# Designing a nanobody against LYR motif-containing protein 9

Target, LYR motif-containing protein 9 from Digenea (possibly one domain of it): MSTPRTPLGLYLYLLRKVRQLPPDVQEHYRHHIRQQFNSHADEDDAGRIQQIIHKAVDDMNWLLKKVRIEFTKNLF

Starting nanobody, numbered sequentially along the chain: EVQLVESGGGLVQAGGSLRLSCAASGRTFGIIAMGWFRQAPGKERTFVARINRKDGSTYYADSVKGRFTISRDNAKNTVYLQMNSLKPEDTAIYYCAADVKISPYEEEFYWGQGTQVTVSS

Structure prediction before any mutation:
Amino acid sequence: MSTPRTPLGLYLYLLRKVRQLPPDVQEHYRHHIRQQFNSHADEDDAGRIQQIIHKAVDDMNWLLKKVRIEFTKNLF
Amino acid sequence: EVQLVESGGGLVQAGGSLRLSCAASGRTFGIIAMGWFRQAPGKERTFVARINRKDGSTYYADSVKGRFTISRDNAKNTVYLQMNSLKPEDTAIYYCAADVKISPYEEEFYWGQGTQVTVSS
Repeated sequence: MSTPRTPLGLYLYLLRKVRQLPPDVQEHYRHHIRQQFNSHADEDDAGRIQQIIHKAVDDMNWLLKKVRIEFTKNLF
Repeated sequence: EVQLVESGGGLVQAGGSLRLSCAASGRTFGIIAMGWFRQAPGKERTFVARINRKDGSTYYADSVKGRFTISRDNAKNTVYLQMNSLKPEDTAIYYCAADVKISPYEEEFYWGQGTQVTVSS
């Protein structure tokens, strides 16, 4: 619902959003999200953390938009 | 917060028919459209058919026009895909999908688990 501001908030937000992706790719993105969270666990620069969050949210929203466009692109 | 459950998949000879069902539950009043996608192993998912809630209008991928019919039972919150004149290239996992309006400015997309359709020659 709300845009995440922390790494843990981002992780949970992305896992919720993954359920809107096509089923065949959900486990791939779940795994990727988990790996990214673990690989950035030691990041403590506030500016870098916000950049990571902003990009991750934007990337997920682009994926979801592409799915919806495919479903609706052939409206009469 | 919408759950979709497909059923009706199976093995069928070329030229045969199957009817898929997708039952929706949860906050179904927000559904604005339901439909079907399909995906063969190793291939990209492709659109099959859609039915719009407001006017019941339907749309089909060219590859299935004239052979597949999507319909809805509003009382059961269920959509159906009647598949006739099946061909081996129709072999795929068929996924039900729903576009749901959750606020005036936000929509969420929901998927079923998929049901396998195998058309043997």

Every structure and outcome here comes from computation rather than a laboratory measurement.

## Round 1: Arg50Glu

Q: How does predicted affinity change with Arg50Glu in the binder's CDR2?

A: It falls sharply, leaving the starting sequence as the parent. Arg50 lies against target Phe71 and Leu75 and hydrogen-bonds to the Phe71 backbone. Glutamate is shorter and cannot donate a hydrogen bond to a backbone carbonyl, which may explain why the variant cannot be docked reliably.

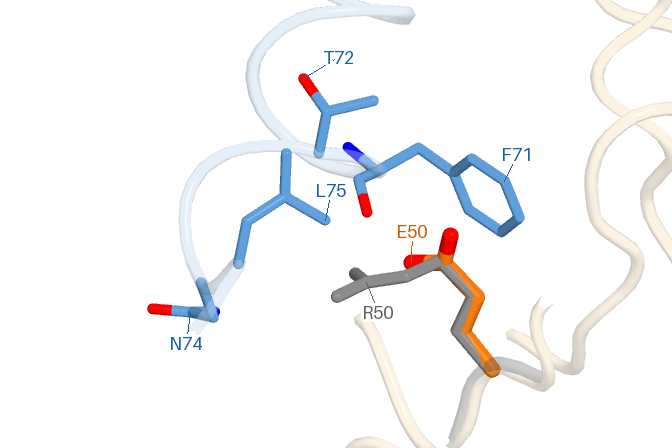
Arg50Glu laid onto the parent's pose near target Phe71, Thr72, Asn74 and Leu75, with the old side chain gray, the new one orange and target residues blue. Only one of the repeated predictions is pictured each time, with dashes for its possible hydrogen bonds; the text goes by what most predictions agree on, which may be fewer bonds.

## Round 2: Arg50Phe/Tyr59Ser/Glu108Arg

Q: What does Arg50Phe/Tyr59Ser/Glu108Arg do to predicted affinity?

A: It reduces it greatly, and the parent sequence stays. Phenylalanine cannot reproduce Arg50's hydrogen bond, serine removes the CDR2 ring that meets target Asn74, and arginine reverses a CDR3 charge beside target Gln20. Any of these could matter, and no dependable pose emerges to separate them.

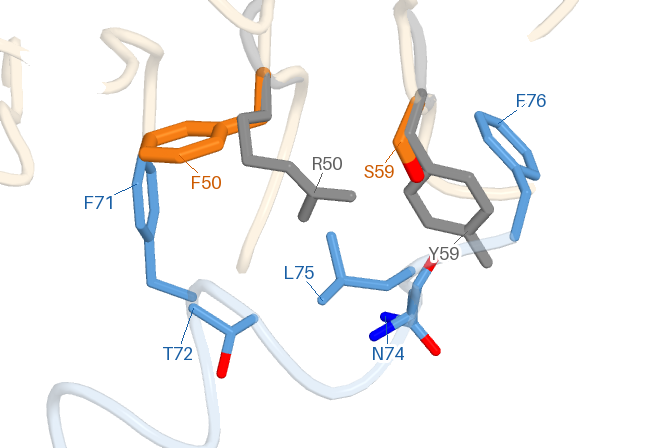
Arg50Phe/Tyr59Ser overlaid on the parent's pose, with target Phe71, Thr72, Asn74, Leu75 and Phe76.

## Round 3: Thr58Asp/Glu107Tyr

Q: How would Thr58Asp/Glu107Tyr change the modelled interaction?

A: It would likely change little, so the parent is kept. In CDR3, Tyr107 rests against target Arg68, where Glu107 forms a salt bridge, suggesting that this charge pair is dispensable here. Position 58 in CDR2 makes no lasting contact with either side chain.

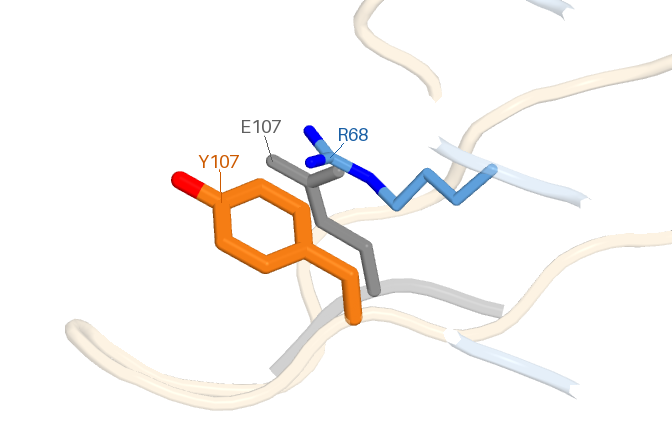
Glu107Tyr beside target Arg68.

## Round 4: Ile32Leu/Phe109Met

Q: Does Ile32Leu/Phe109Met do anything to predicted binding?

A: Yes, it strengthens it, and this becomes the parent sequence. In CDR3, Phe109 touches target Val67 and Phe71, and its backbone hydrogen-bonds to target Gln20. Met109 gives up that bond and lies against target Arg68 and Phe71, while binder Ala97 also reaches Phe71. Flexible methionine may let the surfaces settle together better. Position 32 in CDR1 stays clear of the target, but its share is not isolated.

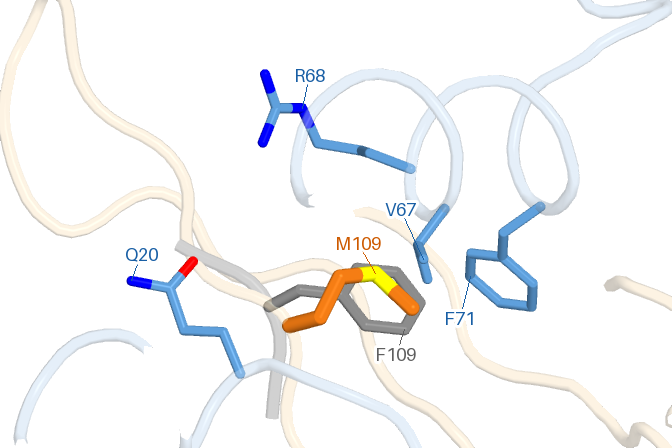
Phe109Met among target Gln20, Val67, Arg68 and Phe71.

## Round 5: Arg50Lys

Q: Is Arg50Lys predicted to be a gain-of-affinity replacement?

A: No, computed affinity drops, and the parent stands. Here Arg50 hydrogen-bonds to the backbone of target Phe71 and Lys73, whereas lysine keeps only the bond to Phe71. Binder Phe47 and Ala97 also lose touch with Phe71. In these surroundings, keeping the positive charge is apparently not enough.

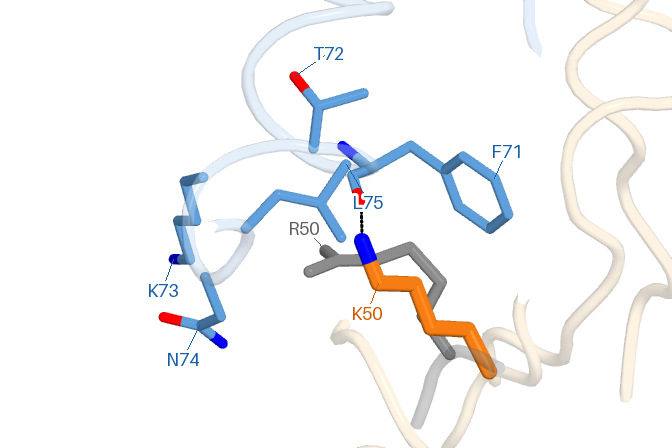
Arg50Lys beside target Phe71 through Leu75.

## Round 6: Phe29Ser/Arg50Lys

Q: What change in predicted affinity follows Phe29Ser/Arg50Lys?

A: It falls, and neither replacement is kept. Lys50 still touches target Phe71 but makes none of arginine's backbone hydrogen bonds. Position 29 in CDR1 sits away from the target. Lysine alone already does worse, so it could account for this result.

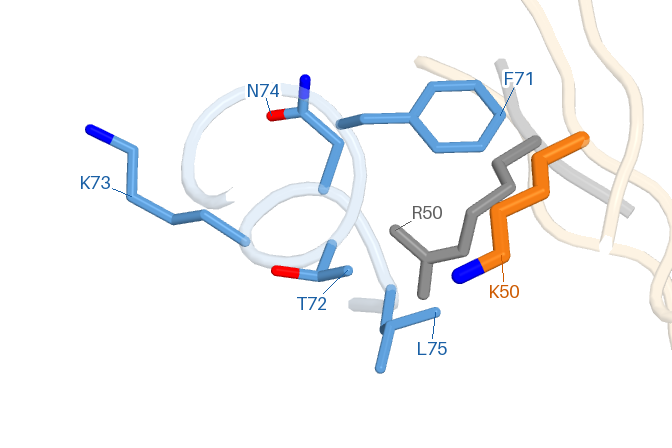
Arg50Lys with the target stretch from Phe71 to Leu75.

## Round 7: Gly35Tyr/Glu107Phe

Q: What does Gly35Tyr/Glu107Phe do to computed affinity?

A: It lowers it severely, so the parent remains. Gly35 in CDR1 just brushes target Phe71, and Glu107 now only grazes target Gln20 and Arg68. The variant has no trustworthy pose. Since an aromatic at 107 is tolerated in round 3, the likelier cause is Tyr35 filling space that Phe71 needs.

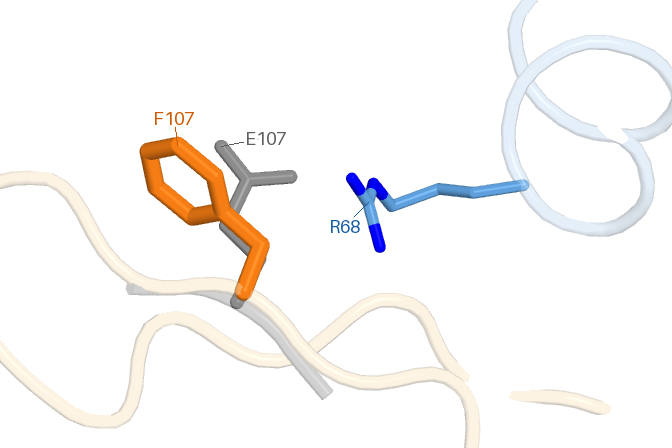
Glu107Phe superimposed on the parent's pose near target Arg68.

## Round 8: Phe29Ser/Met109Phe

Q: How would Phe29Ser/Met109Phe alter predicted binding?

A: It would weaken it, and the parent is unchanged. Phe109 recovers its contact with target Val67 and the backbone bond to target Gln20, but leaves target Arg68, and binder Ala97 loses Phe71. This fits a preference for methionine, although Ser29, still off the interface, could contribute by altering CDR1.

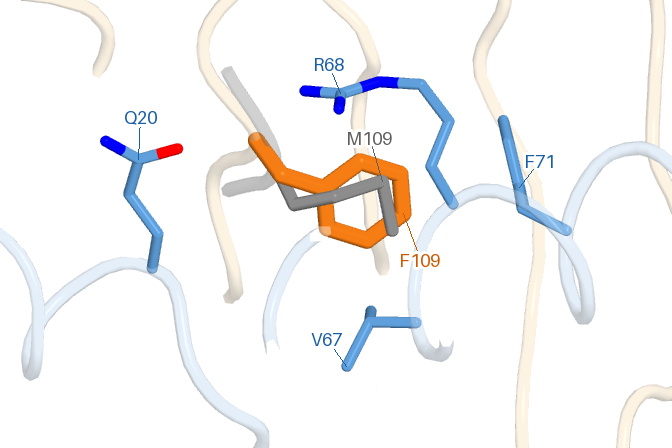
Met109Phe among target Gln20, Val67, Arg68 and Phe71.

## Round 9: Arg50Lys/Asp99Leu/Ile102Val

Q: Does Arg50Lys/Asp99Leu/Ile102Val affect modelled binding at all?

A: Yes, it improves it, and all three replacements enter the parent sequence. Lys50 hydrogen-bonds to the backbone of target Glu70 as well as Phe71 and Lys73. In CDR3, Leu99 meets the same target residues as aspartate (Arg68, Phe71 and Thr72), but a nonpolar side chain probably suits the Phe71 ring better. Position 102 remains out of contact. Binder Asn52 and Met109 gain hydrogen bonds to target Asn74 and Gln20, respectively. Because lysine alone does worse, the gain seems to need one or both of its companions.

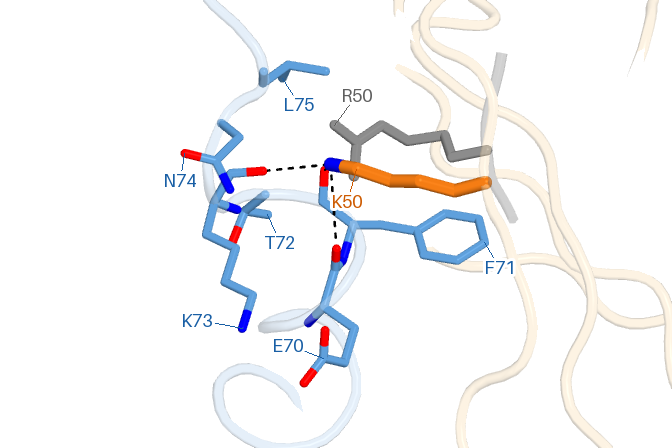
Arg50Lys alongside target Glu70 through Leu75.

## Round 10: Asn52Lys

Q: Does Asn52Lys bring a gain in predicted affinity?

A: No, it brings a loss, so Asn52 stays in CDR2. Both side chains hydrogen-bond to the target Asn74 backbone and touch target Leu75, so the direct contacts offer no explanation. Binder Leu99 loses target Arg68 and binder Phe47 loses target Phe71, hinting that the longer side chain shifts the fit.

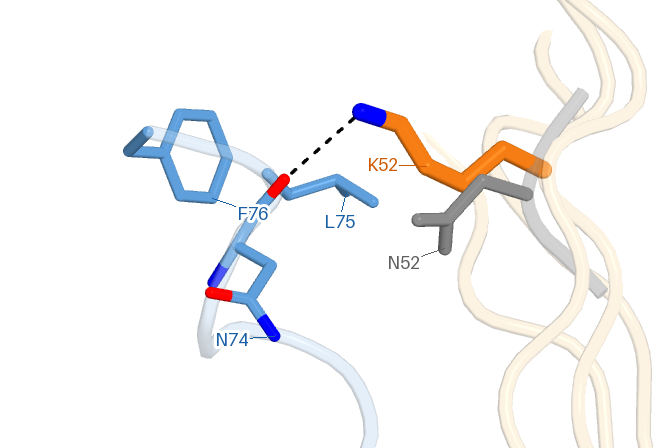
Asn52Lys near target Asn74, Leu75 and Phe76.

## Round 11: Glu108Ala

Q: How does predicted affinity respond to Glu108Ala?

A: It declines, and the parent keeps Glu108. Alanine still touches target Gln20, but the backbone hydrogen bond from neighbouring Met109 to Gln20 disappears. Glutamate may help hold this part of CDR3 in position.

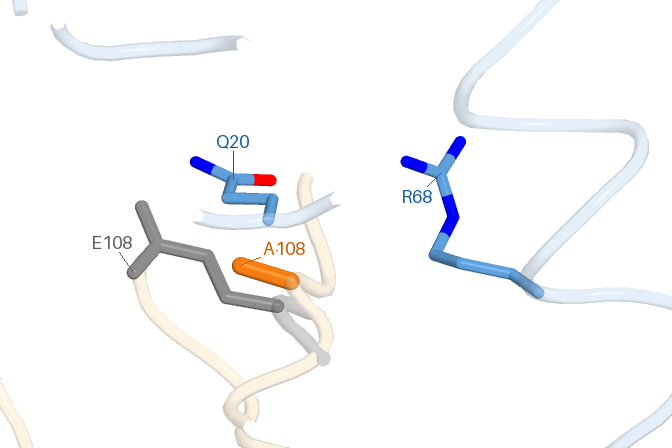
Glu108Ala with target Gln20 and Arg68.

## Round 12: Tyr59Leu/Glu107Tyr/Glu108Ser

Q: What does Tyr59Leu/Glu107Tyr/Glu108Ser do to expected affinity?

A: It reduces it, and the variant is set aside. Leu59 loses tyrosine's contact with target Asn74 and only skims target Glu70 and Lys73. Tyr107 leans on target Arg68. Ser108 hydrogen-bonds to target Gln20, yet the Met109 backbone bond is lost, as with Ala108. Positions 59 and 108 are both plausible causes.

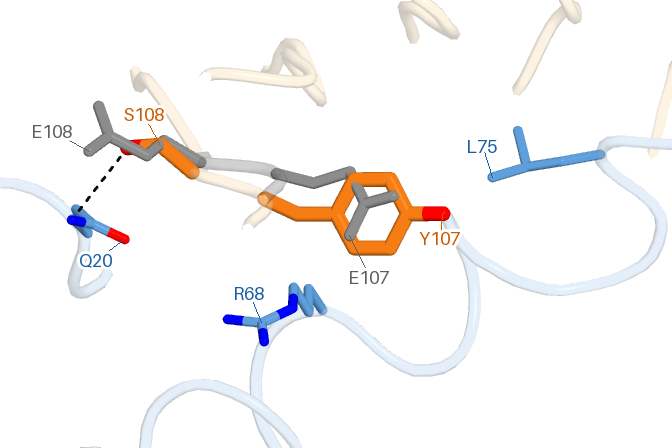
Glu107Tyr/Glu108Ser near target Gln20, Arg68 and Leu75.

## Round 13: Lys50Arg/Met109Phe

Q: How would Lys50Arg/Met109Phe change the computed interaction?

A: It would weaken it, so Lys50 and Met109 remain. Arginine keeps the hydrogen bond to the target Phe71 backbone but drops those to Glu70 and Lys73, and binder Asn52 loses its bond to target Asn74. Phe109 touches more of the target than methionine, adding Val67, so broader contact does not guarantee a better prediction. Neither reversal is isolated.

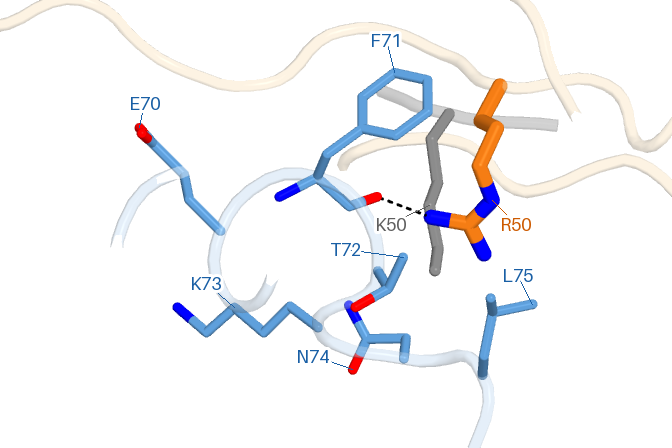
Lys50Arg beside target Glu70 through Leu75.

## Round 14: Ser57Asp/Tyr59His/Glu107Lys

Q: Does Ser57Asp/Tyr59His/Glu107Lys do anything to predicted binding?

A: Yes, it weakens it, and the parent carries on. His59 touches target Asn74 as tyrosine does, position 57 in CDR2 has no stable contact, and Lys107 stays at the fringe. The contacts leave the loss unexplained, though a positive charge near target Arg68 may be unfavorable.

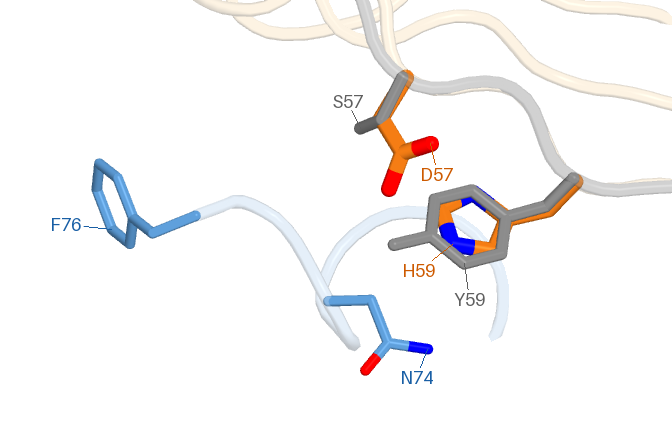
Ser57Asp/Tyr59His with target Asn74 and Phe76.

## Round 15: Arg53Trp

Q: Is Arg53Trp a gain-of-affinity replacement in the prediction?

A: Yes, predicted affinity improves, and Trp53 joins the parent sequence. Neither side chain at this CDR2 position holds a contact with the target, so the effect is presumably indirect, perhaps through loop shape or the removal of a positive charge. Binder Ala33, Arg45 and Lys50 gain contact with target Phe71, Asp24 and Leu75, respectively, while binder Phe47 moves off Glu70 and Phe71.

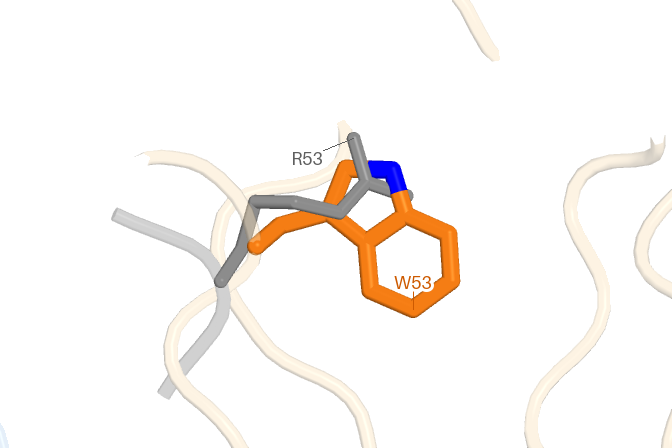
Arg53Trp, with no target residue close enough to draw.

## Round 16: Ser57Tyr/Tyr59Arg/Glu106Asp

Q: What happens to predicted affinity with Ser57Tyr/Tyr59Arg/Glu106Asp?

A: It falls, and the parent is retained. Tyr57 gains a hydrogen bond to target Asn74, which serine lacks. Arg59 trades tyrosine's hold on target Asn74 and Leu75 for a salt bridge with target Glu70, but approaches the like charge of target Lys73. In CDR3, the shorter Asp106 loses glutamate's salt bridge to target Lys17. Together, these costs appear to outweigh the new bonds.

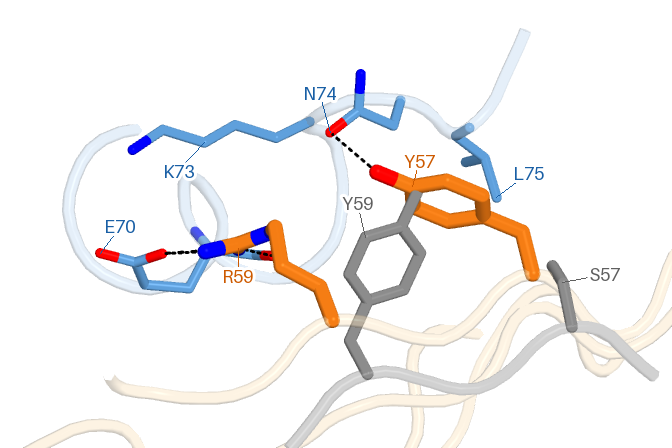
Ser57Tyr/Tyr59Arg near target Glu70, Lys73, Asn74 and Leu75.

## What this target wants from a binder

The best design is the round 15 sequence, Ile32Leu/Arg50Lys/Arg53Trp/Asp99Leu/Ile102Val/Phe109Met. It is predicted to bind far better than the start, with a confidently modelled interface.

Final sequence: EVQLVESGGGLVQAGGSLRLSCAASGRTFGILAMGWFRQAPGKERTFVAKINWKDGSTYYADSVKGRFTISRDNAKNTVYLQMNSLKPEDTAIYYCAALVKVSPYEEEMYWGQGTQVTVSS

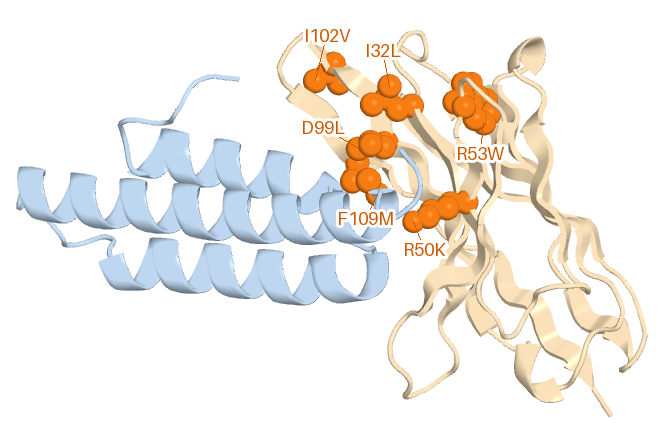
The whole final complex, with the target pale blue, the binder pale orange and side chains that differ from the start as orange spheres.

The predictions favor a largely nonpolar cradle for target Phe71, built from binder Ala33, Phe37, Ala97, Leu99 and Met109, with Gly35 left small. Leu99 and Met109 also meet target Arg68, though neither is tested alone.

Where the target's helix runs into its terminal loop, they favor a long, positive hydrogen-bond donor at binder position 50: arginine in the earlier surroundings, lysine once Leu99 and Val102 are present. Asn52 and Tyr59 engage target Asn74 and Leu75, and Trp53 helps without direct contact.

Along target Lys17 to Asp24, the favored design keeps Glu106 paired with Lys17, Glu108 beside Gln20, and framework Trp111 across Gln20 to Pro23. Framework Gln39, Arg45 and Tyr95 also line this patch, but no framework position is varied.

The predictions argue against glutamate at binder position 50, lysine at 52 and alanine at 108. On evidence from combined replacements only, they also discourage bulk at 35, phenylalanine at 50 or 109, shortening Glu106 and replacing Tyr59.